Engineer: What surface does this minibinder cover?

Analyst: It covers a patch made mostly of loops on a glycosyl hydrolase from Halobacteria, where a proline-rich stretch lies among aromatic and charged side chains. All structures and binding effects here are computed, and none is measured.

Engineer: The target sequence is: MFAALSDRVLSLSDGVSEFLVGEDVQCVAAGDRGAFAGTDDAVYRLRDGGAERVFEPDVEFVTALCVTPEFVFAGTEPSRVYRSRDGETWTACEGLSDLESSGEWSFPPRPDTHHVRWIQSVPDAERLYVAIEAGALVRSPDAGESWTDRVSEHPFDTHTMAVPASNPERAYAAAGDGFYVTADGGESWMPRESGLSETYCWSVAVRDDDQDALAVSSATGPQTAHTPATADATVSFWGDGWHEWTAGLPDRLLAPSLLATPDEWYALTDSALYAAPARGERWRPVREWDAPRQRPNGLVR

The starting binder, with 70 residues and three helices, is: RYMSMRELIEYTEDWIEKVGDSNDYLRKKLEEILEFVRDFGRAKGIPDDSDDISYEDYDELMKLLRENFP

This is the structural model for those sequences.
Amino acid sequence: MFAALSDRVLSLSDGVSEFLVGEDVQCVAAGDRGAFAGTDDAVYRLRDGGAERVFEPDVEFVTALCVTPEFVFAGTEPSRVYRSRDGETWTACEGLSDLESSGEWSFPPRPDTHHVRWIQSVPDAERLYVAIEAGALVRSPDAGESWTDRVSEHPFDTHTMAVPASNPERAYAAAGDGFYVTADGGESWMPRESGLSETYCWSVAVRDDDQDALAVSSATGPQTAHTPATADATVSFWGDGWHEWTAGLPDRLLAPSLLATPDEWYALTDSALYAAPARGERWRPVREWDAPRQRPNGLVR
Amino acid sequence: RYMSMRELIEYTEDWIEKVGDSNDYLRKKLEEILEFVRDFGRAKGIPDDSDDISYEDYDELMKLLRENFP
Repeated sequence: MFAALSDRVLSLSDGVSEFLVGEDVQCVAAGDRGAFAGTDDAVYRLRDGGAERVFEPDVEFVTALCVTPEFVFAGTEPSRVYRSRDGETWTACEGLSDLESSGEWSFPPRPDTHHVRWIQSVPDAERLYVAIEAGALVRSPDAGESWTDRVSEHPFDTHTMAVPASNPERAYAAAGDGFYVTADGGESWMPRESGLSETYCWSVAVRDDDQDALAVSSATGPQTAHTPATADATVSFWGDGWHEWTAGLPDRLLAPSLLATPDEWYALTDSALYAAPARGERWRPVREWDAPRQRPNGLVR
Repeated sequence: RYMSMRELIEYTEDWIEKVGDSNDYLRKKLEEILEFVRDFGRAKGIPDDSDDISYEDYDELMKLLRENFP
């Protein structure tokens, strides 16, 4: 199990080990091809013994990673997608900048900037969702060889996504502008916010065996999610509406990164990994560390 | 692009005006960013209308914006 904080990577499989301390860590991903982290200048392969630099794209940041059975994908600032079979030889996935919407991609407050915030695979196909934060949610049917542009009423500011393996046509988007669901592989999107008091959404987790077994982390806005001095994020679970799920979590949370496994739910905070056996049950700490308050940027197994 | 404090504030204000009522989420996010930039300027002694900002202060501000508004 690996965790990204904004200033380091943690290995959590046997106690707590720290790597890339002081690096600008943007993302983490894992799957059959290994575990990887993205920083301001590189992709690193992660192992329990440390991190190895494997790709140095000429970009400002590696902002998203995704591991599929066939490829590792890297998303960047400026918005580009790369893929690799082995994590050593990387090629650009062309055509993203040819999309009609690309002329409108902008991430305030920085003029003329945009980035890939999330890459989500669909387990039963070569399909991808690619989130350009505050710009577009685009798709590929063919592992990045071609692209389908955003649809009307797409999630505007998607941060994270999840796809339940039990229903690959379903996807969830935790976005700055709300929580969204598709039931048609991203052809249309619906808000799913009934009972959700705080709609700036950061992380979403779903059980592979139950498309309705959901959790989301959220706040009232970016500063209550990500700024230590004003942090006041929360966690919610789905059960015929959203229900708050904070018993056992500390006060004044930075927005947690969430993970669902067959056995447990996990919440990564700036200072601990928490676990619960079922939705709505009390969170308990299972790993703890002493570090500066840093944003959770991902939790993967 | 490297921007002065005045230019950065005006850029953000222009975005708020362009968005208007069409996207309440984006408008609120931009208003928070604008206040954050003004607070940074006050802490550094840089007026809102300054055409001067050091490269060091600009780089620090861009890093803080990325950390607080990812």

Call the best design so far the parent. How does a candidate with binder mutations I33L/R66Y compare?

Analyst: I33, in helix 2, touches target P109. R66, in helix 3, lies against target F61 and forms a salt bridge with E77, close to the like-charged R110. Predicted binding is greatly reduced. L33 adds target P108 and Y66 hydrogen-bonds to R110, but the salt bridge goes, as does binder E67's backbone hydrogen bond to target R295. Those losses may matter, though either mutation could be responsible.

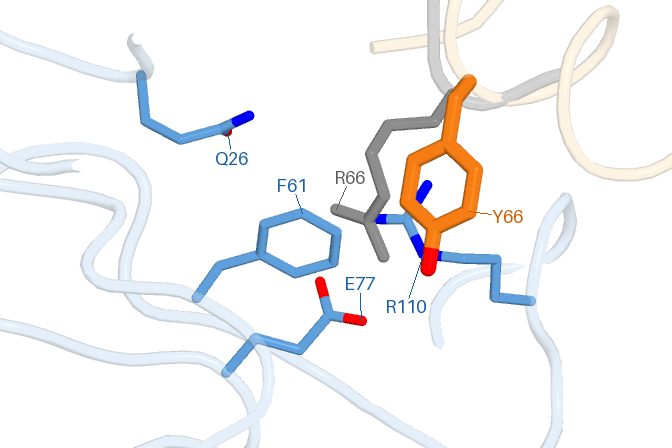
R66Y near target F61, E77 and R110, with the old side chain gray, the new one orange and target residues blue. Each close-up shows one of several predicted models, with close polar atoms joined by dashes; the text counts only contacts that most of the models share.

Engineer: What about R66K alone?

Analyst: This keeps the positive charge that pairs with target E77. The modelled interaction gets weaker. Lysine retains target F61 and hydrogen-bonds to Q26, but loses E77 and sits near both R110 and R117. Where the charge lands probably matters.

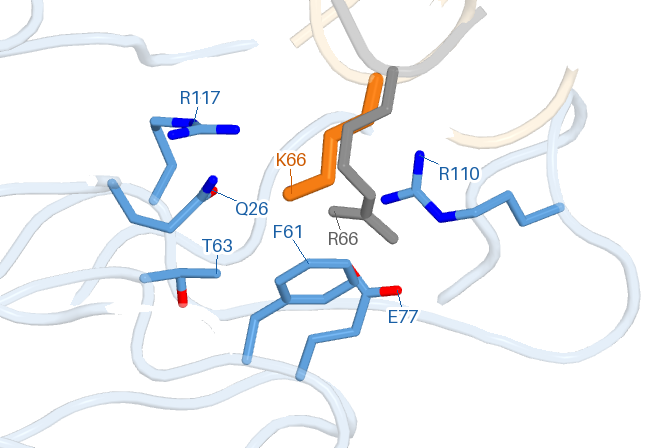
R66K among target Q26, F61, E77, R110 and R117.

Engineer: And E32R/I33P, in helix 2?

Analyst: E32 grazes target P222 and Q223, while I33 rests on P109. The predicted effect is negative. R32 finds no steady partner, and P33 still meets target P109. Proline lacks a backbone amide hydrogen and may strain the helix, but its effect is not isolated.

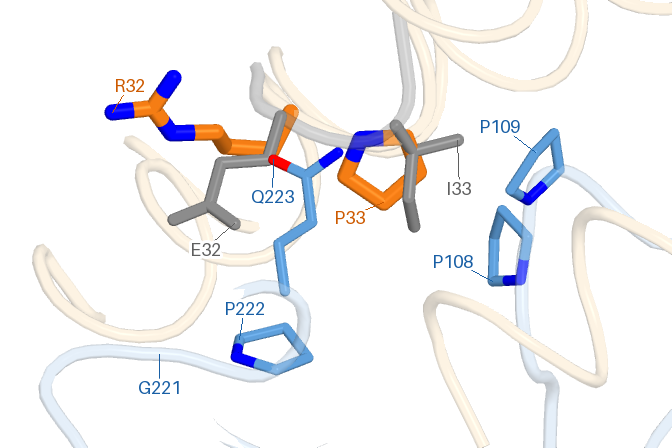
E32R/I33P beside target P108, P109, P222 and Q223.

Engineer: What does K29L do?

Analyst: K29, in helix 2, makes a salt bridge with target D157. Predicted binding is improved, and this candidate becomes the parent. L29 settles against target P108, and binder Y25 gains contact with target F156. In this setting, nonpolar contact may outweigh a salt bridge, whose partners pay a cost to shed water.

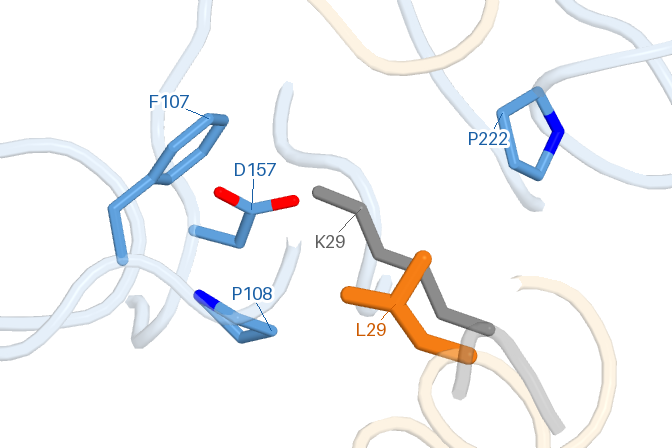
K29L with target F107, P108, D157 and P222.

Engineer: How does L26Y/I33A fare?

Analyst: In helix 2, L26 touches target F156, and I33 now spans P108 and P109. The modelled interaction gets stronger, so both mutations carry forward. Y26 keeps target F156, adds A134 and hydrogen-bonds to the side chain and backbone of S106. A33 retains target P109, while binder Y11 gains target P108, P109 and a hydrogen bond to the D112 backbone. Tyrosine may fill its site better while alanine allows closer seating, but their contributions cannot be separated.

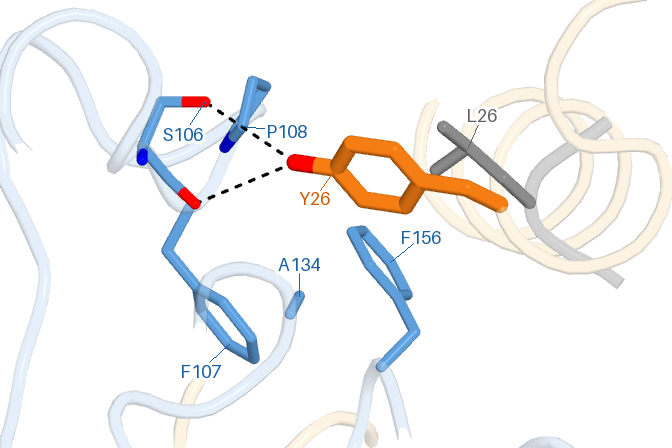
L26Y beside target S106, A134 and F156.

Engineer: What happens with R1H/Y26V?

Analyst: R1, at the binder's N-terminus, pairs with target D112, and Y26 engages S106, A134 and F156. The pair is predicted to be very harmful. H1 has no lasting contact, and V26 keeps only target F156. Losing the salt bridge, tyrosine's reach or both is the likely cause.

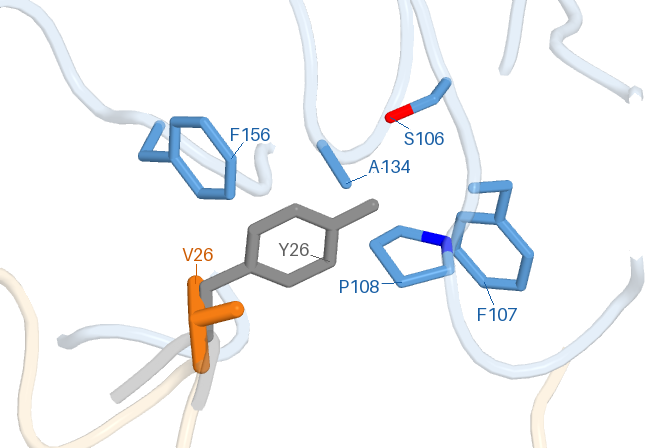
Y26V with target S106, A134 and F156.

Engineer: And L30W/N68D?

Analyst: L30, in helix 2, leans on target P108. N68, in helix 3, touches and hydrogen-bonds to target T227. Predicted binding is reduced. Both replacements keep those contacts, but binder Y11 loses target P109, and binder Y26 shifts a hydrogen bond from the target's S106 backbone to that of F156. Tryptophan's bulk or aspartate's charge may disturb the fit.

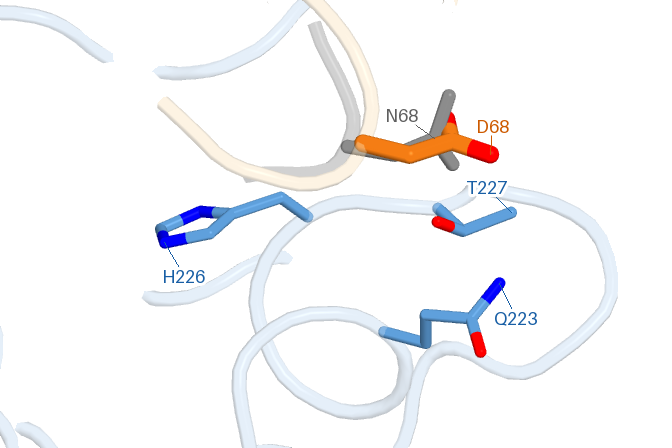
N68D near target Q223, H226 and T227.

Engineer: What if the combination is A33Y/N68D?

Analyst: A33 sits against target P109, and N68 against T227. The modelled interaction weakens. Y33 adds target P108 and D68 holds T227, yet binder Y11 loses target P109, and binder E32 loses target P222 and Q223. N68D is a shared suspect in these two candidates, although each also introduces a large ring that could crowd the proline loop.

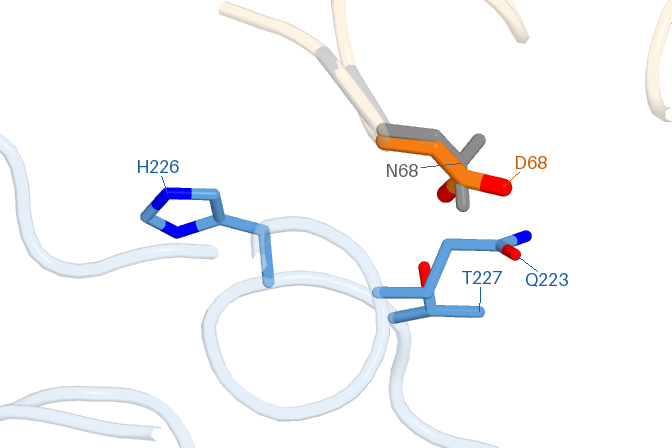
N68D alongside target Q223, H226 and T227.

Engineer: How about L29K/Y58F?

Analyst: L29 now contacts target P222, and Y58, in helix 3, only brushes P111. The predicted effect is positive, making this the parent. K29 keeps target P222 and forms salt bridges with E133 and D157. F58 rests on target P111, and binder L8 gains target P109, although binder Y26 loses its bond to the target's S106 backbone. Lysine may suit this altered interface better than the starting one, where it lacks the E133 pairing, or the less polar F58 may supply the gain.

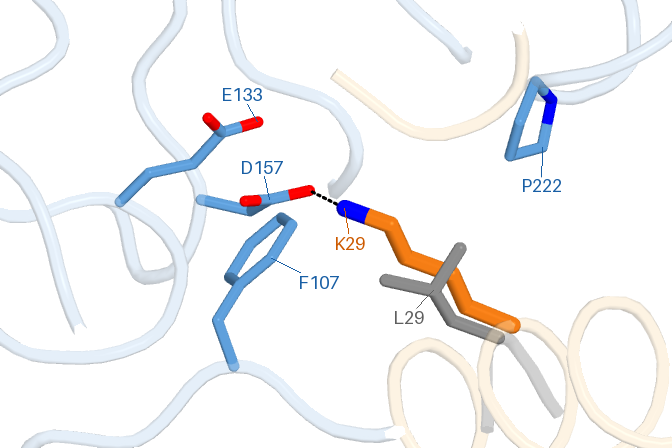
L29K among target F107, E133, D157 and P222.

Engineer: What comes of E32M?

Analyst: E32 skims target P222 and Q223. Predicted binding is essentially unchanged, and the parent stays. Methionine lies against target P222, but that contact is probably too peripheral to count for much.

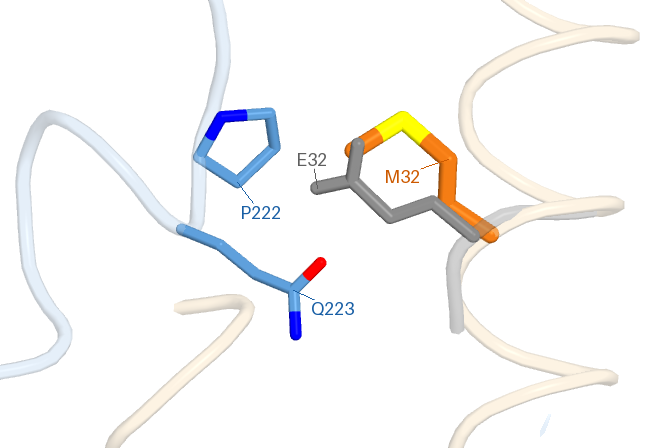
E32M beside target P222 and Q223.

Engineer: And E67R?

Analyst: E67, in helix 3, hydrogen-bonds through its backbone to target R295. The mutation is predicted to be harmless, without a clear gain, and is not kept. R67 preserves that bond and also bonds to the target's R293 backbone. A contact made by the main chain plausibly explains why charge reversal is tolerated.

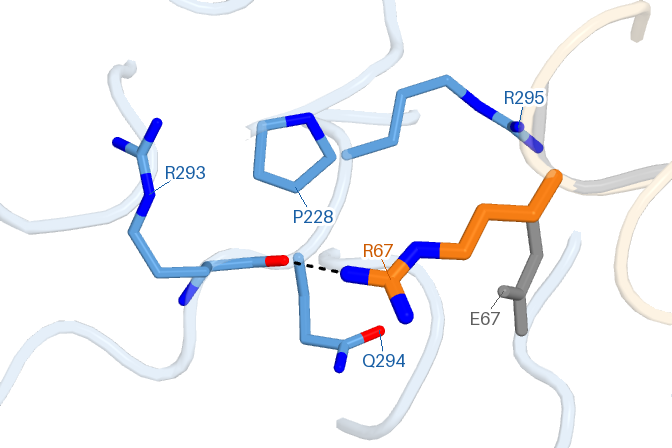
E67R near target R293, Q294 and R295.

Engineer: What is the effect of F36R/P70I?

Analyst: F36, in helix 2, has only glancing contact with target Q223, while the terminal P70 nestles against W202 and H226. The modelled interaction gets much weaker. R36 stays marginal. I70 keeps proline's partners, adds target R295 and bonds through its backbone to H159 and Y200. These local contacts do not explain the drop. Binder M3, L8 and Y11 lose contacts with the target's prolines, suggesting an unfavorable shift.

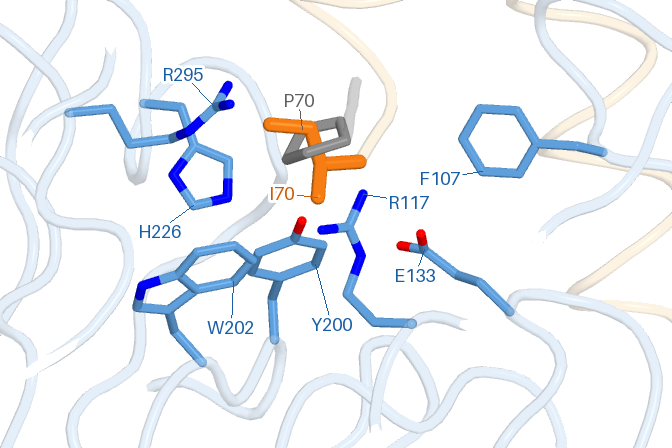
P70I with target Y200, W202, H226 and R295.

Engineer: What about L8F/Y11R, in helix 1?

Analyst: L8 meets target P109. Y11 covers target P108 and P111 and hydrogen-bonds to the D112 backbone. Predicted binding is sharply reduced. F8 reaches target P109 and P111, while R11 trades tyrosine's contacts for a salt bridge with D112. Binder T12, V37 and F58 also lose proline contacts. Aromatic rings stack well on proline, so removing tyrosine is a plausible cause, though the larger F8 may contribute.

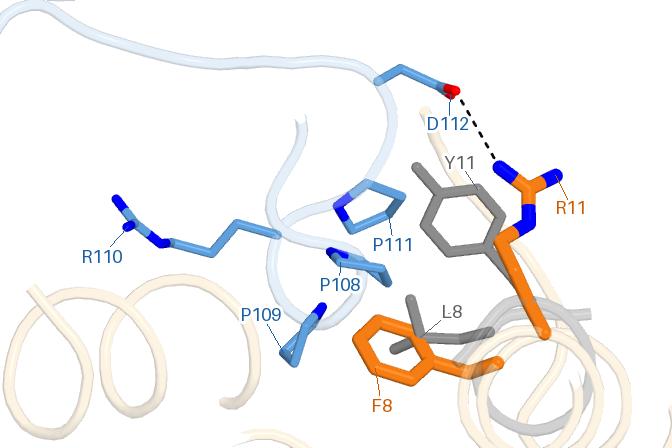
L8F/Y11R along target P108, P109, P111 and D112.

Engineer: How does L8A/Y26R compare?

Analyst: L8 touches target P109, and Y26 lies against A134 and F156. The predicted effect is strongly negative. A8 makes no steady contact. R26 touches target P108 and F156 and bonds to the E104 and A134 backbones, while binder Y11 loses target P108. The new polar contacts apparently cannot make up for lost nonpolar packing, but neither mutation is isolated.

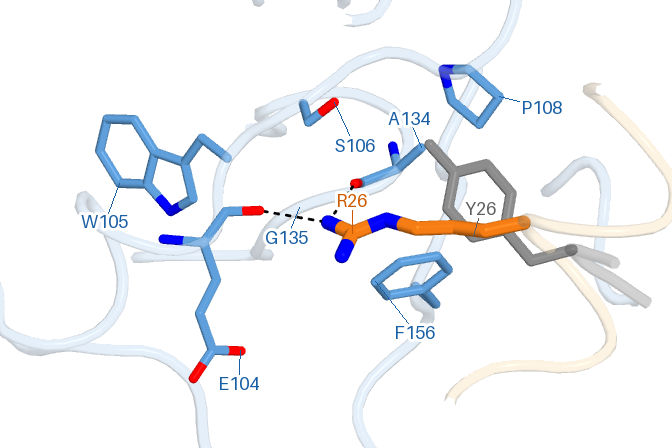
Y26R among target E104, P108, A134 and F156.

Engineer: And N68Q/F69L?

Analyst: N68 hydrogen-bonds to target T227, and F69, in the binder's tail, covers P222 and Q223. Together the mutations are predicted to be very harmful. Q68 loses the bond and merely grazes the surface, and L69 keeps only target P222. This site may need asparagine's shorter reach, phenylalanine's broad ring or both.

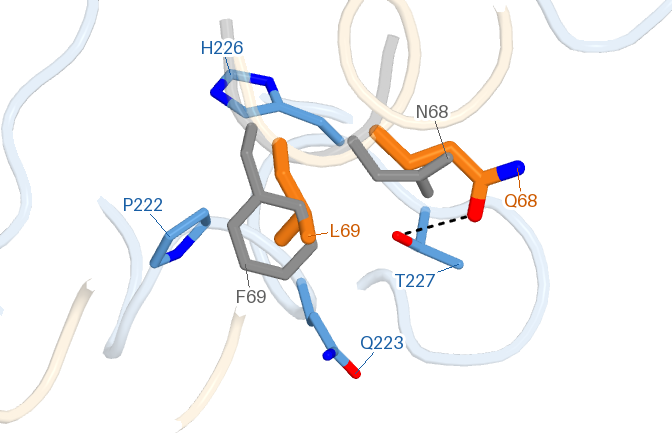
N68Q/F69L beside target P222, Q223, H226 and T227.

Engineer: Which design is best overall?

Analyst: It is the parent produced by L29K/Y58F, with predicted binding greatly improved over the start. Position 29 returns to lysine, so the net change is L26Y/I33A/Y58F. Its interface is predicted with confidence, and its sequence is: RYMSMRELIEYTEDWIEKVGDSNDYYRKKLEEALEFVRDFGRAKGIPDDSDDISYEDFDELMKLLRENFP

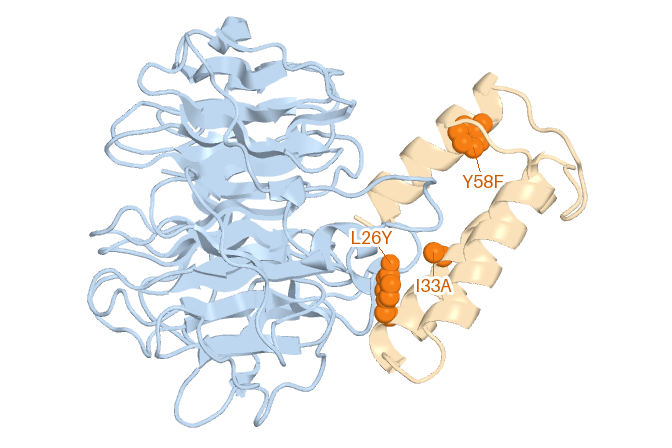
The final complex, with the target pale blue, the binder pale orange and the side chains of L26Y/I33A/Y58F as orange spheres.

Engineer: What does this target want from a binder?

Analyst: The predictions favor a nonpolar cover for target P108, P109 and P111, built from binder L8, Y11, W15, L30 and F58, with a small residue at 33. They favor tyrosines at binder positions 25 and 26, facing target D157 and F156. Binder position 29 can use leucine or, in the final setting, lysine paired with target E133 and D157. At the binder's C-terminal end, they favor arginine at 66, asparagine at 68 for target T227, phenylalanine at 69 over P222 and Q223, and proline at 70 against W202 and H226.

Binder positions 32 and 67 appear to tolerate change. The predictions discourage large rings at 30 and 33, proline within helix 2, replacing Y11 or Y26 with arginine, and shrinking L8 or Y26, though these lessons come from paired mutations. Above all, they disfavor gaining polar contacts at the price of broadly loosening the fit around the target's prolines.